# Mutating a nanobody against acetylglutamate kinase

The target is a protein from Alphaproteobacteria annotated as acetylglutamate kinase, possibly just one domain of it.

Target sequence: MMSRLIPHHAAPPSLADLDTIAAAAFAEIPEELRRHVADVLIRVEDFPDEDVEREMELESPFDLLGLYRGSAMDIHAFGGVPGSVDMILLYRRPILDYWCETGEDLSTLVRHVLIHEIGHHFGLSDDDMSRIEDEV

The site is largely helical, with adjoining loops and a short stretch of strand. It mixes acidic residues (Asp63, Glu101, Glu104, Glu117), histidines (His112, His116, His120) and hydrophobic side chains (Met56, Leu58, Leu65, Tyr98).

Starting nanobody: EVQLVESGGGVVQPGGSLRLSCAASGSGFRVERMYWYRQAAGIERELIATIGIYGRTDYVDSVKGRFTISRDNSENTMYLQMNSLRAEDTGLYYCAARIRRGRILRRYWGQGTLVTVSS

Co-folded model of the target and the binder:
Amino acid sequence: MMSRLIPHHAAPPSLADLDTIAAAAFAEIPEELRRHVADVLIRVEDFPDEDVEREMELESPFDLLGLYRGSAMDIHAFGGVPGSVDMILLYRRPILDYWCETGEDLSTLVRHVLIHEIGHHFGLSDDDMSRIEDEV
Amino acid sequence: EVQLVESGGGVVQPGGSLRLSCAASGSGFRVERMYWYRQAAGIERELIATIGIYGRTDYVDSVKGRFTISRDNSENTMYLQMNSLRAEDTGLYYCAARIRRGRILRRYWGQGTLVTVSS
């Protein structure tokens, strides 16, 4: 039986579970996109923090599944190449909510979130990102 | 502003059929996944069918084989064909959709359409 929804009494995937899933999902991203992000850090958090909610003008923390950060505004790269230290945040609770509603494979959903955040950051169209999502 | 409008609810006898529609209206958005939920009196709202942007469908066991979800992406409209209706199918049927605007993926809800299955 495919688990499209989390049963109300079952334990949901943990932060550590999503860390593992995210690492595997990133390795499966096609080279077309991966070449942009050779040195990226992936972090999993439960929700966007208040700064992100304000900055993105979110009506709900569930509205954002992930966020690419580390463009020219990464202050930890002072004196270095600005884009060389990038971070992708994945938001566990929004991802699990989406997963529960759709019945999609969780690893596939995480991969699609990564593709979408990377693609959006580097200016790919929604059609390009959808095409890349379908290839994997 | 995105709005979801359901239609097609009504009264039907057991064994009958109904077709529900849900249209997403507005501009500047992409409709990704769409969902039908059902709420019977005294029961929490339950997801019964879902359809992805590329047509992948899924159903809960209680409606599988009797209900068919479909969509027309050019009109941002989803349908639920309900056949072999039973008294336990009576309830308020809600459309929902995950709609993308830029980097934001948000769920929207319709107002619901009532389906009554009675003799």

Both chains are numbered sequentially, without an antibody scheme; CDR1, CDR2 and CDR3 are the binder's variable loops. Every complex here is a computed model, and every outcome a prediction rather than a measurement. Each mutant is made from and compared with the working design, the best so far.

## R103Y

The starting binder has no reliable pose, so its CDR3 Arg103 has no assignable contacts. How does tyrosine fare there?

The calculation disfavors it. The pose stays uncertain, leaving no contacts to explain why.

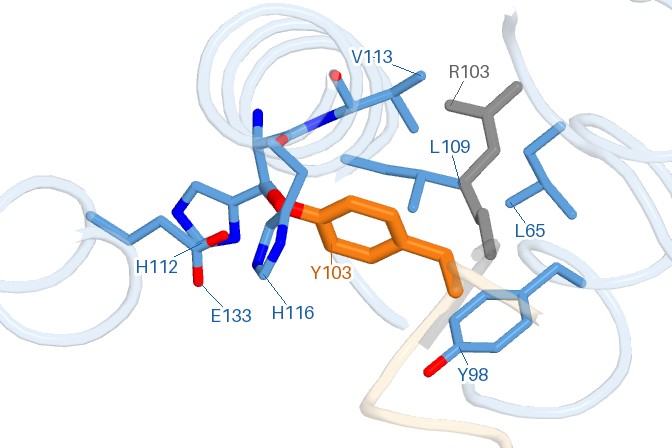
R103Y near target Tyr98 and His116, with the old binder overlaid on the new pose (old side chain gray, new orange, target blue). Dashes in these pictures mark polar contacts in a single prediction; only those that persist from model to model count as bonds in the text.

## L105G

What if CDR3 Leu105, also without known partners, loses its side chain?

Glycine is disfavored, and the binder remains unplaced. Added loop flexibility is one possible cost.

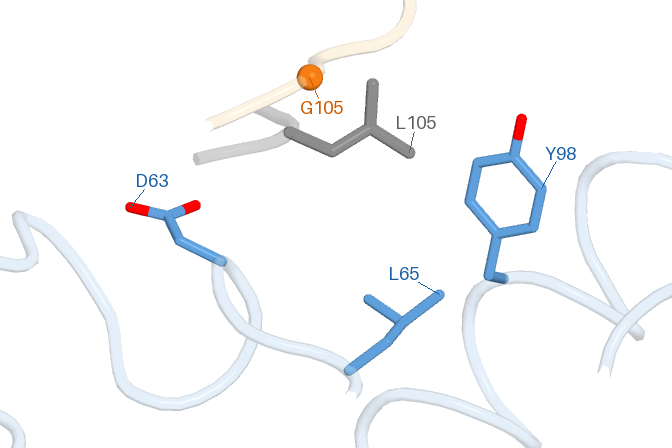
L105G beside target Asp63, Leu65 and Tyr98.

## I104N

Next door, the binder's Ile104 has no defined contacts either. How does the similarly sized but polar asparagine compare?

It is disfavored, with no dependable pose to suggest a cause.

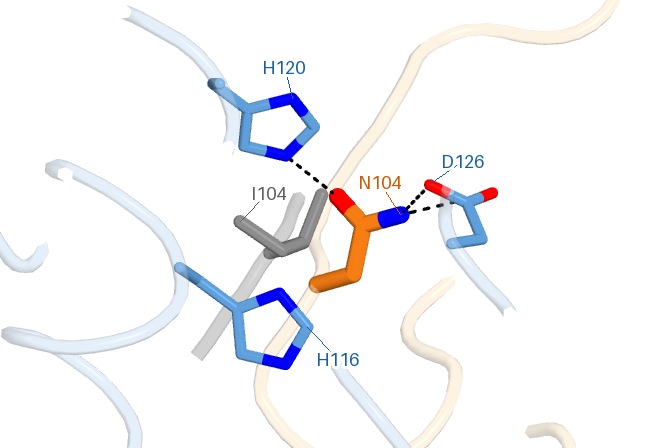
I104N near target His116, His120 and Asp126, with the old binder overlaid on the new pose.

## Y35K

The partners of CDR1 Tyr35 are likewise unresolved. What comes of trading its ring for a positive charge?

The calculation disfavors lysine, and the start remains the working design. No clear pose emerges; extra positive charge is apparently not enough, even against an acidic target.

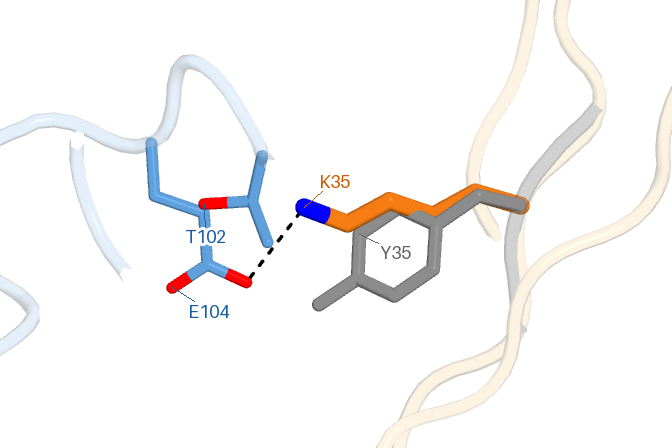
Y35K near target Thr102 and Glu104, with the old binder overlaid on the new pose.

## R103D/R106N

Neither of these CDR3 arginines has established contacts. What happens when they become aspartate and asparagine?

The pair is strongly favored and becomes the working design. A defined pose appears, with Asp103 hydrogen-bonding to target His120 and Asn106 to target Asp63. These bonds may anchor the loop, although Asp103 lies near the like charge of target Glu117. This mutant alone cannot apportion the credit.

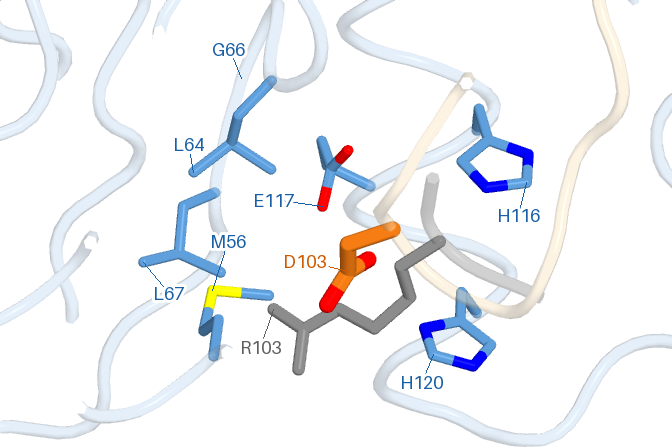
R103D among target Met56, Leu67, Glu117 and His120.

## D103R

Binder Asp103 bonds to target His120 and sits near target Glu117. How does arginine do here, with Asn106 retained?

The calculation strongly disfavors it, and the pose becomes uncertain. Asn106 alone is therefore insufficient. Arginine may be too long for this spot, despite a charge that complements the glutamate.

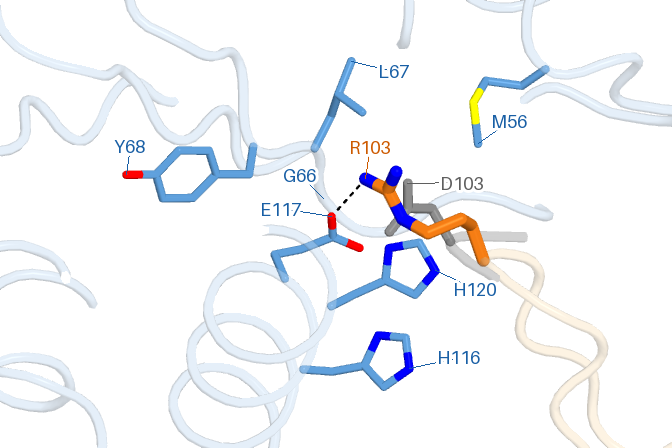
D103R near target His116, Glu117 and His120.

## D103G

Glycine removes both binder Asp103's charge near target Glu117 and the side chain beside target His120. What is the net effect?

This mutant is strongly disfavored and has no settled pose. Aspartate seems to offer more than compactness, perhaps polar contact or restraint of the loop.

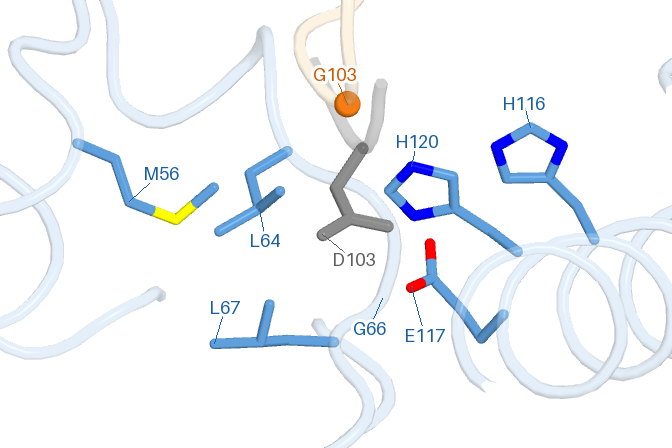
D103G overlaid on the earlier pose, near target Glu117 and His120.

## R100Y

CDR3 Arg100 lies against target His116 and hydrogen-bonds to it. How does tyrosine compare?

Strongly favored by the calculation, it joins the working design. Tyr100 rests on His116 without the hydrogen bond. Binder Arg30 gains contact with target Met129, and binder Glu32 now touches and bonds to target His112. Meanwhile, binder Tyr54 leaves target Ser130 and Asp134, and binder Arg98 loses its salt bridge to target Asp63. The ring may seat CDR1 better against the target's helices.

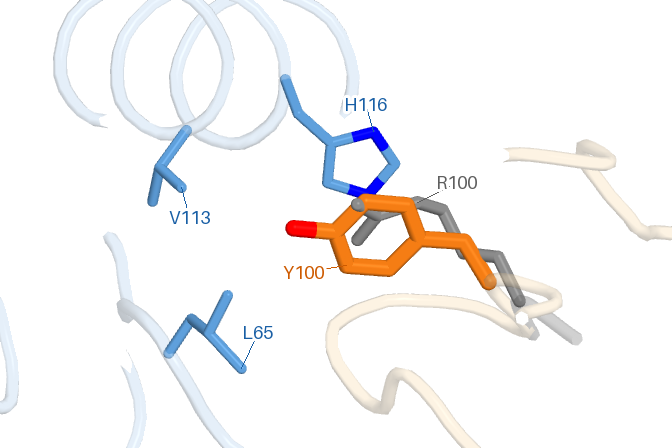
R100Y beside target Leu65, Val113 and His116.

## Y100R/L105P

Binder Tyr100 touches target His116, while binder Leu105 contacts target Leu65 and Tyr98 and pairs backbones with target Asp63. What do arginine and proline do in their places?

Together they are strongly disfavored, and no reliable pose remains. Arg100 allowed a pose earlier, which implicates proline, plausibly because it lacks a backbone NH and constrains the loop.

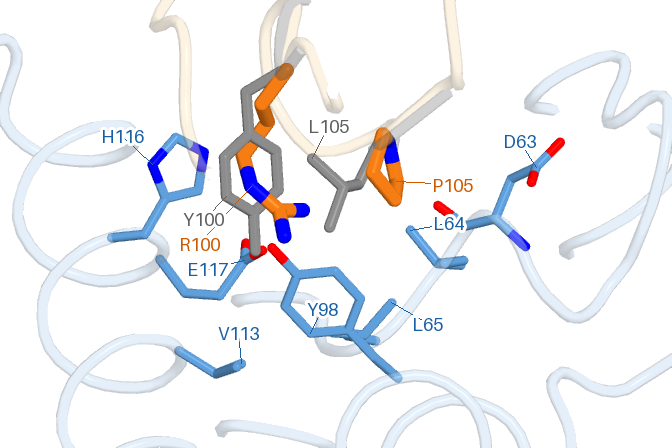
Y100R/L105P overlaid on the earlier pose, near target Asp63, Leu65, Tyr98 and His116.

## Y100F

What if binder Tyr100, resting on target His116, loses only its hydroxyl?

The calculation disfavors this by a wide margin. Phe100 still meets His116, but binder Tyr35 loses its packing against target Glu101, and binder Leu47 and Thr50 part from target Met2. The hydroxyl appears important, though no specific contact explains why.

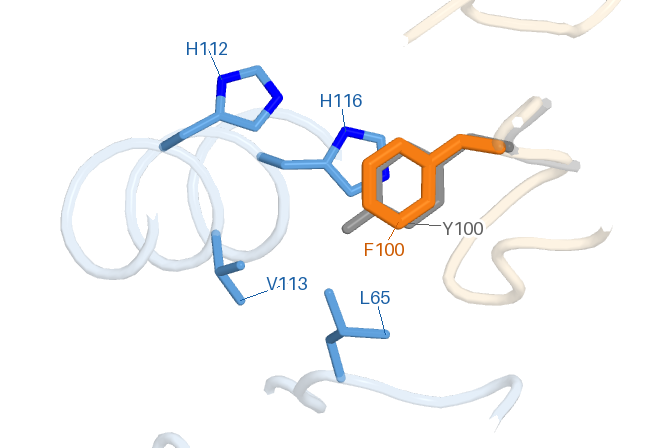
Y100F near target His112, Val113 and His116.

## T50Y/G102Q

CDR2 Thr50 touches target Met2, and the backbone of CDR3 Gly102 bonds to target His116. How do larger side chains fare at both?

The combination is disfavored. Gln102 keeps the backbone bond and meets target His120, to which binder Asp103 regains a hydrogen bond. Tyr50 only grazes target Thr102, and binder Leu47 and Asp58 lose target Met2. The losses may outweigh the gains, but neither mutation is tested alone.

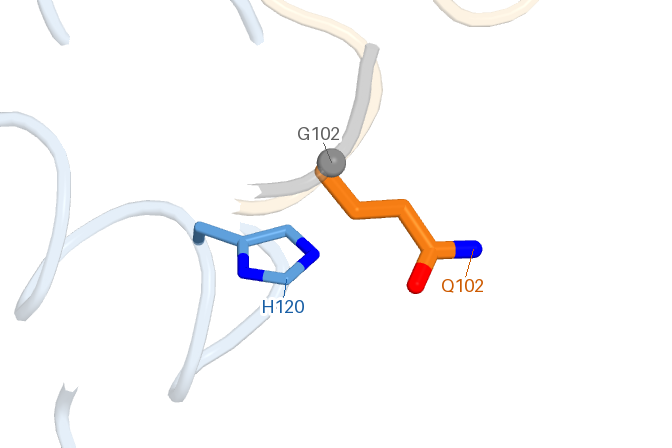
G102Q beside target His120.

## E32H/I104Y

CDR1 Glu32 touches and hydrogen-bonds to target His112; CDR3 Ile104 nestles against target Met56, Leu58 and Asp63. What follows from substituting histidine and tyrosine, respectively?

The calculation strongly disfavors the pair and cannot place the binder reliably. A broken polar contact, crowding by the larger ring, or both could be responsible.

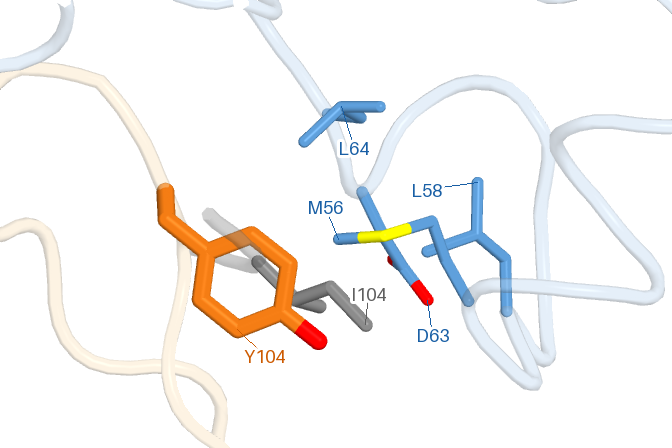
I104Y among target Met56, Leu58, Asp63 and Leu64.

## R98K

CDR3 Arg98 lies against target Tyr98 and forms a salt bridge with target Glu101. How does lysine, with the same charge, compare?

It is disfavored. Both contacts survive, but binder Leu47, Thr50 and Asp58 all lose target Met2. Arginine's broad, flat tip may help orient the binder.

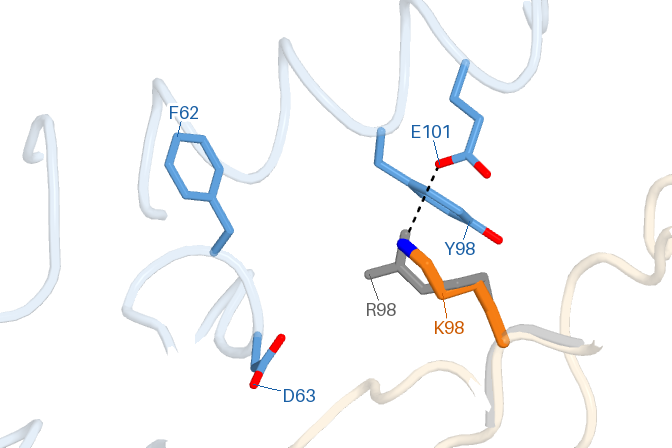
R98K near target Asp63, Tyr98 and Glu101.

## Y100R/R107K

In CDR3, Tyr100 contacts target His116 and Arg107 pairs with target Glu101. What happens with arginine at the first position and lysine at the second?

This mutant is strongly disfavored. Lys107 keeps the salt bridge and adds packing, and Arg100 bonds to target His116. Binder Tyr54 regains target Ser130 and binder Arg98 regains target Asp63, but CDR1's contacts from Arg30 and Glu32 to target Met129 and His112 vanish. This largely reverses R100Y, suggesting that position 100 drives the loss; lysine's own effect is unresolved.

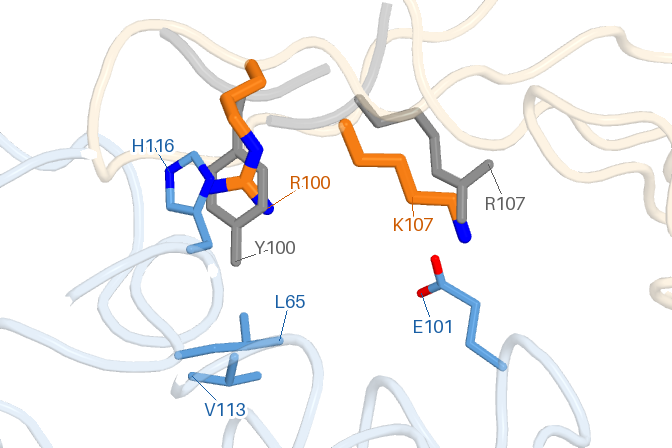
Y100R/R107K near target Glu101 and His116.

## L105Y

Binder Leu105 sits against target Leu65 and Tyr98, its backbone bonded to target Asp63. How does an aromatic side chain fare?

The calculation heavily disfavors tyrosine, and the pose becomes undefined. Since glycine and a proline-containing mutant also lose ground, the site probably suits leucine's particular size and shape.

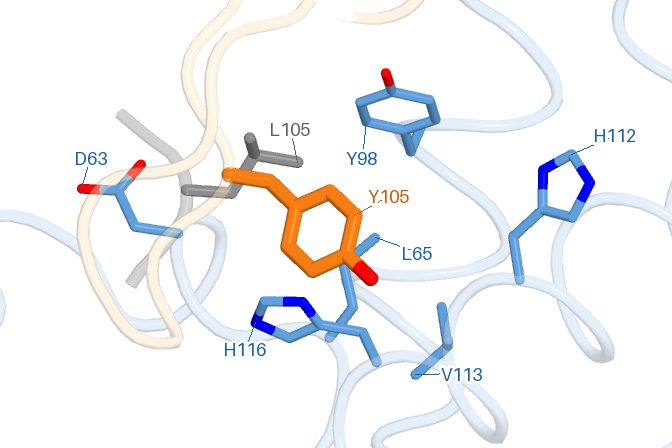
L105Y among target Asp63, Leu65, Tyr98 and Val113.

## Y100T

What if small, hydroxyl-bearing threonine replaces binder Tyr100 against target His116?

It is strongly disfavored. Thr100 makes no lasting contact, and the binder shifts. Its Arg30 trades target Met129 for Asp127 and the backbone of Asp126, while its Glu32 leaves target His112 and approaches the like charge of target Glu133. Taken with Y100F, this suggests that both ring and hydroxyl matter.

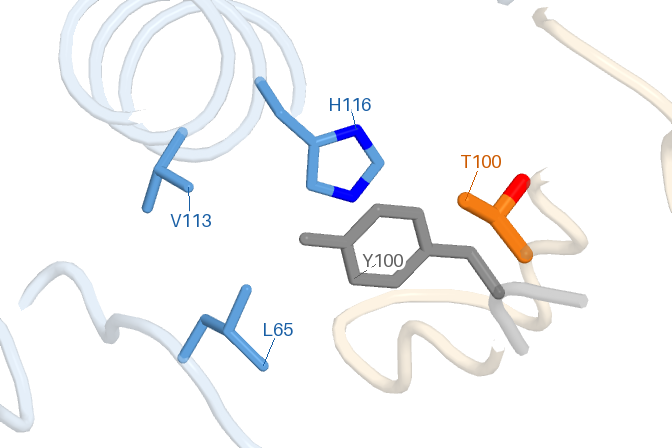
Y100T beside target Leu65, Val113 and His116.

## R33H

CDR1 Arg33 touches target Thr102 and forms a salt bridge with target Glu104. What does the shorter, mostly neutral histidine do?

The calculation favors it, and it enters the working design. His33 lies against both residues without the salt bridge. Binder Arg56 gains packing with target Glu104, and binder Arg98 recovers its bridge to target Asp63. The compact ring may let these arginines settle closer.

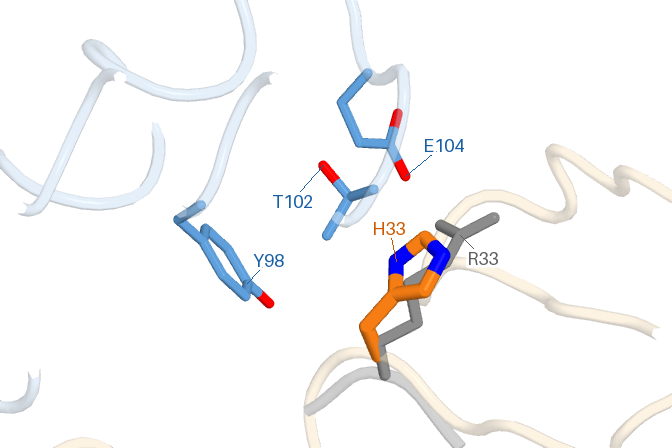
R33H near target Tyr98, Thr102 and Glu104.

## E32G/Y54G

Binder Glu32 and CDR2 Tyr54 both hydrogen-bond to target His112. Tyr54 also bonds to target Glu133 and lies against it and target Thr108. What if both binder residues become glycine?

The double mutant is strongly disfavored and lacks a dependable pose. Removing both partners of His112 probably loosens this edge of the interface, though their contributions cannot be separated.

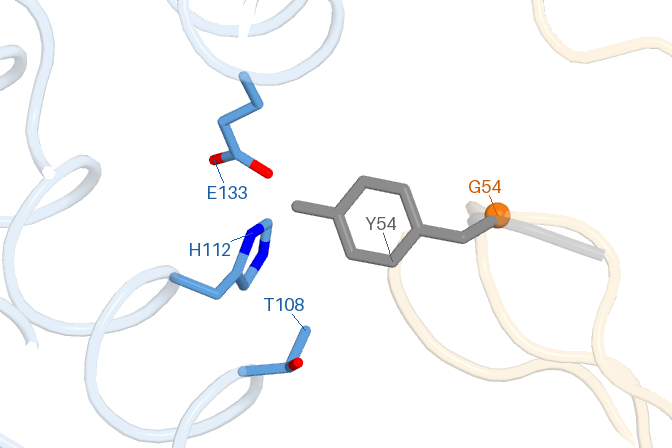
Y54G overlaid on the earlier pose, near target Thr108, His112 and Glu133.

## R33H/R100Y/R103D/R106N

These mutations make up the best design overall, which the calculation strongly favors over the start and models with a confident interface.

Final sequence: EVQLVESGGGVVQPGGSLRLSCAASGSGFRVEHMYWYRQAAGIERELIATIGIYGRTDYVDSVKGRFTISRDNSENTMYLQMNSLRAEDTGLYYCAARIYRGDILNRYWGQGTLVTVSS

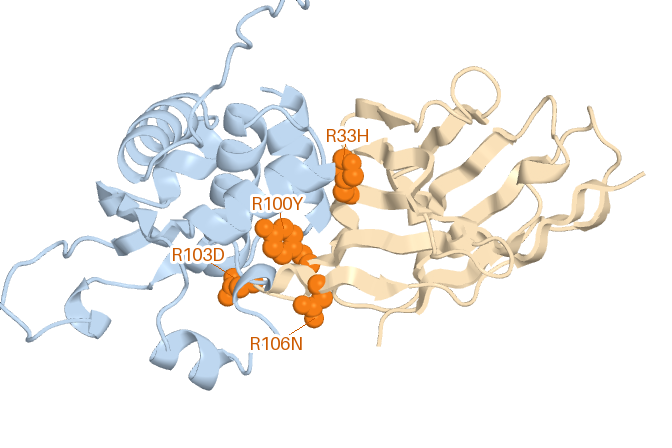
The final complex, with the target pale blue, the binder pale orange and the side chains changed from the start as orange spheres.

The predictions favor a closely fitted CDR3. Tyr100 supplies a hydroxyl-bearing ring against target His116. Short, acidic Asp103 contacts target Met56, Leu67 and Glu117 despite the like charge. Aliphatic Ile104 and Leu105 cover target Met56, Leu58, Leu65 and Tyr98, while the backbones of binder Gly102 and Leu105 bond to target His116 and Asp63. Binder Arg98 and Arg107 supply positive charge at target Glu101.

Around this core, the favored design places compact His33 against target Thr102 and Glu104, and hydrogen-bonding Glu32 and Tyr54 at target His112. Binder Tyr35 bonds to target Glu101, and binder Arg30 bridges target Asp126 and Glu133.

The predictions argue against arginine or glycine at binder position 103, against arginine, phenylalanine or threonine at 100, and against disturbing Ile104, Leu105 or the pair at target His112. Even lysine for Arg98 carries a cost. On this acidic target, predicted binding appears to depend more on side-chain shape and placement than on added positive charge.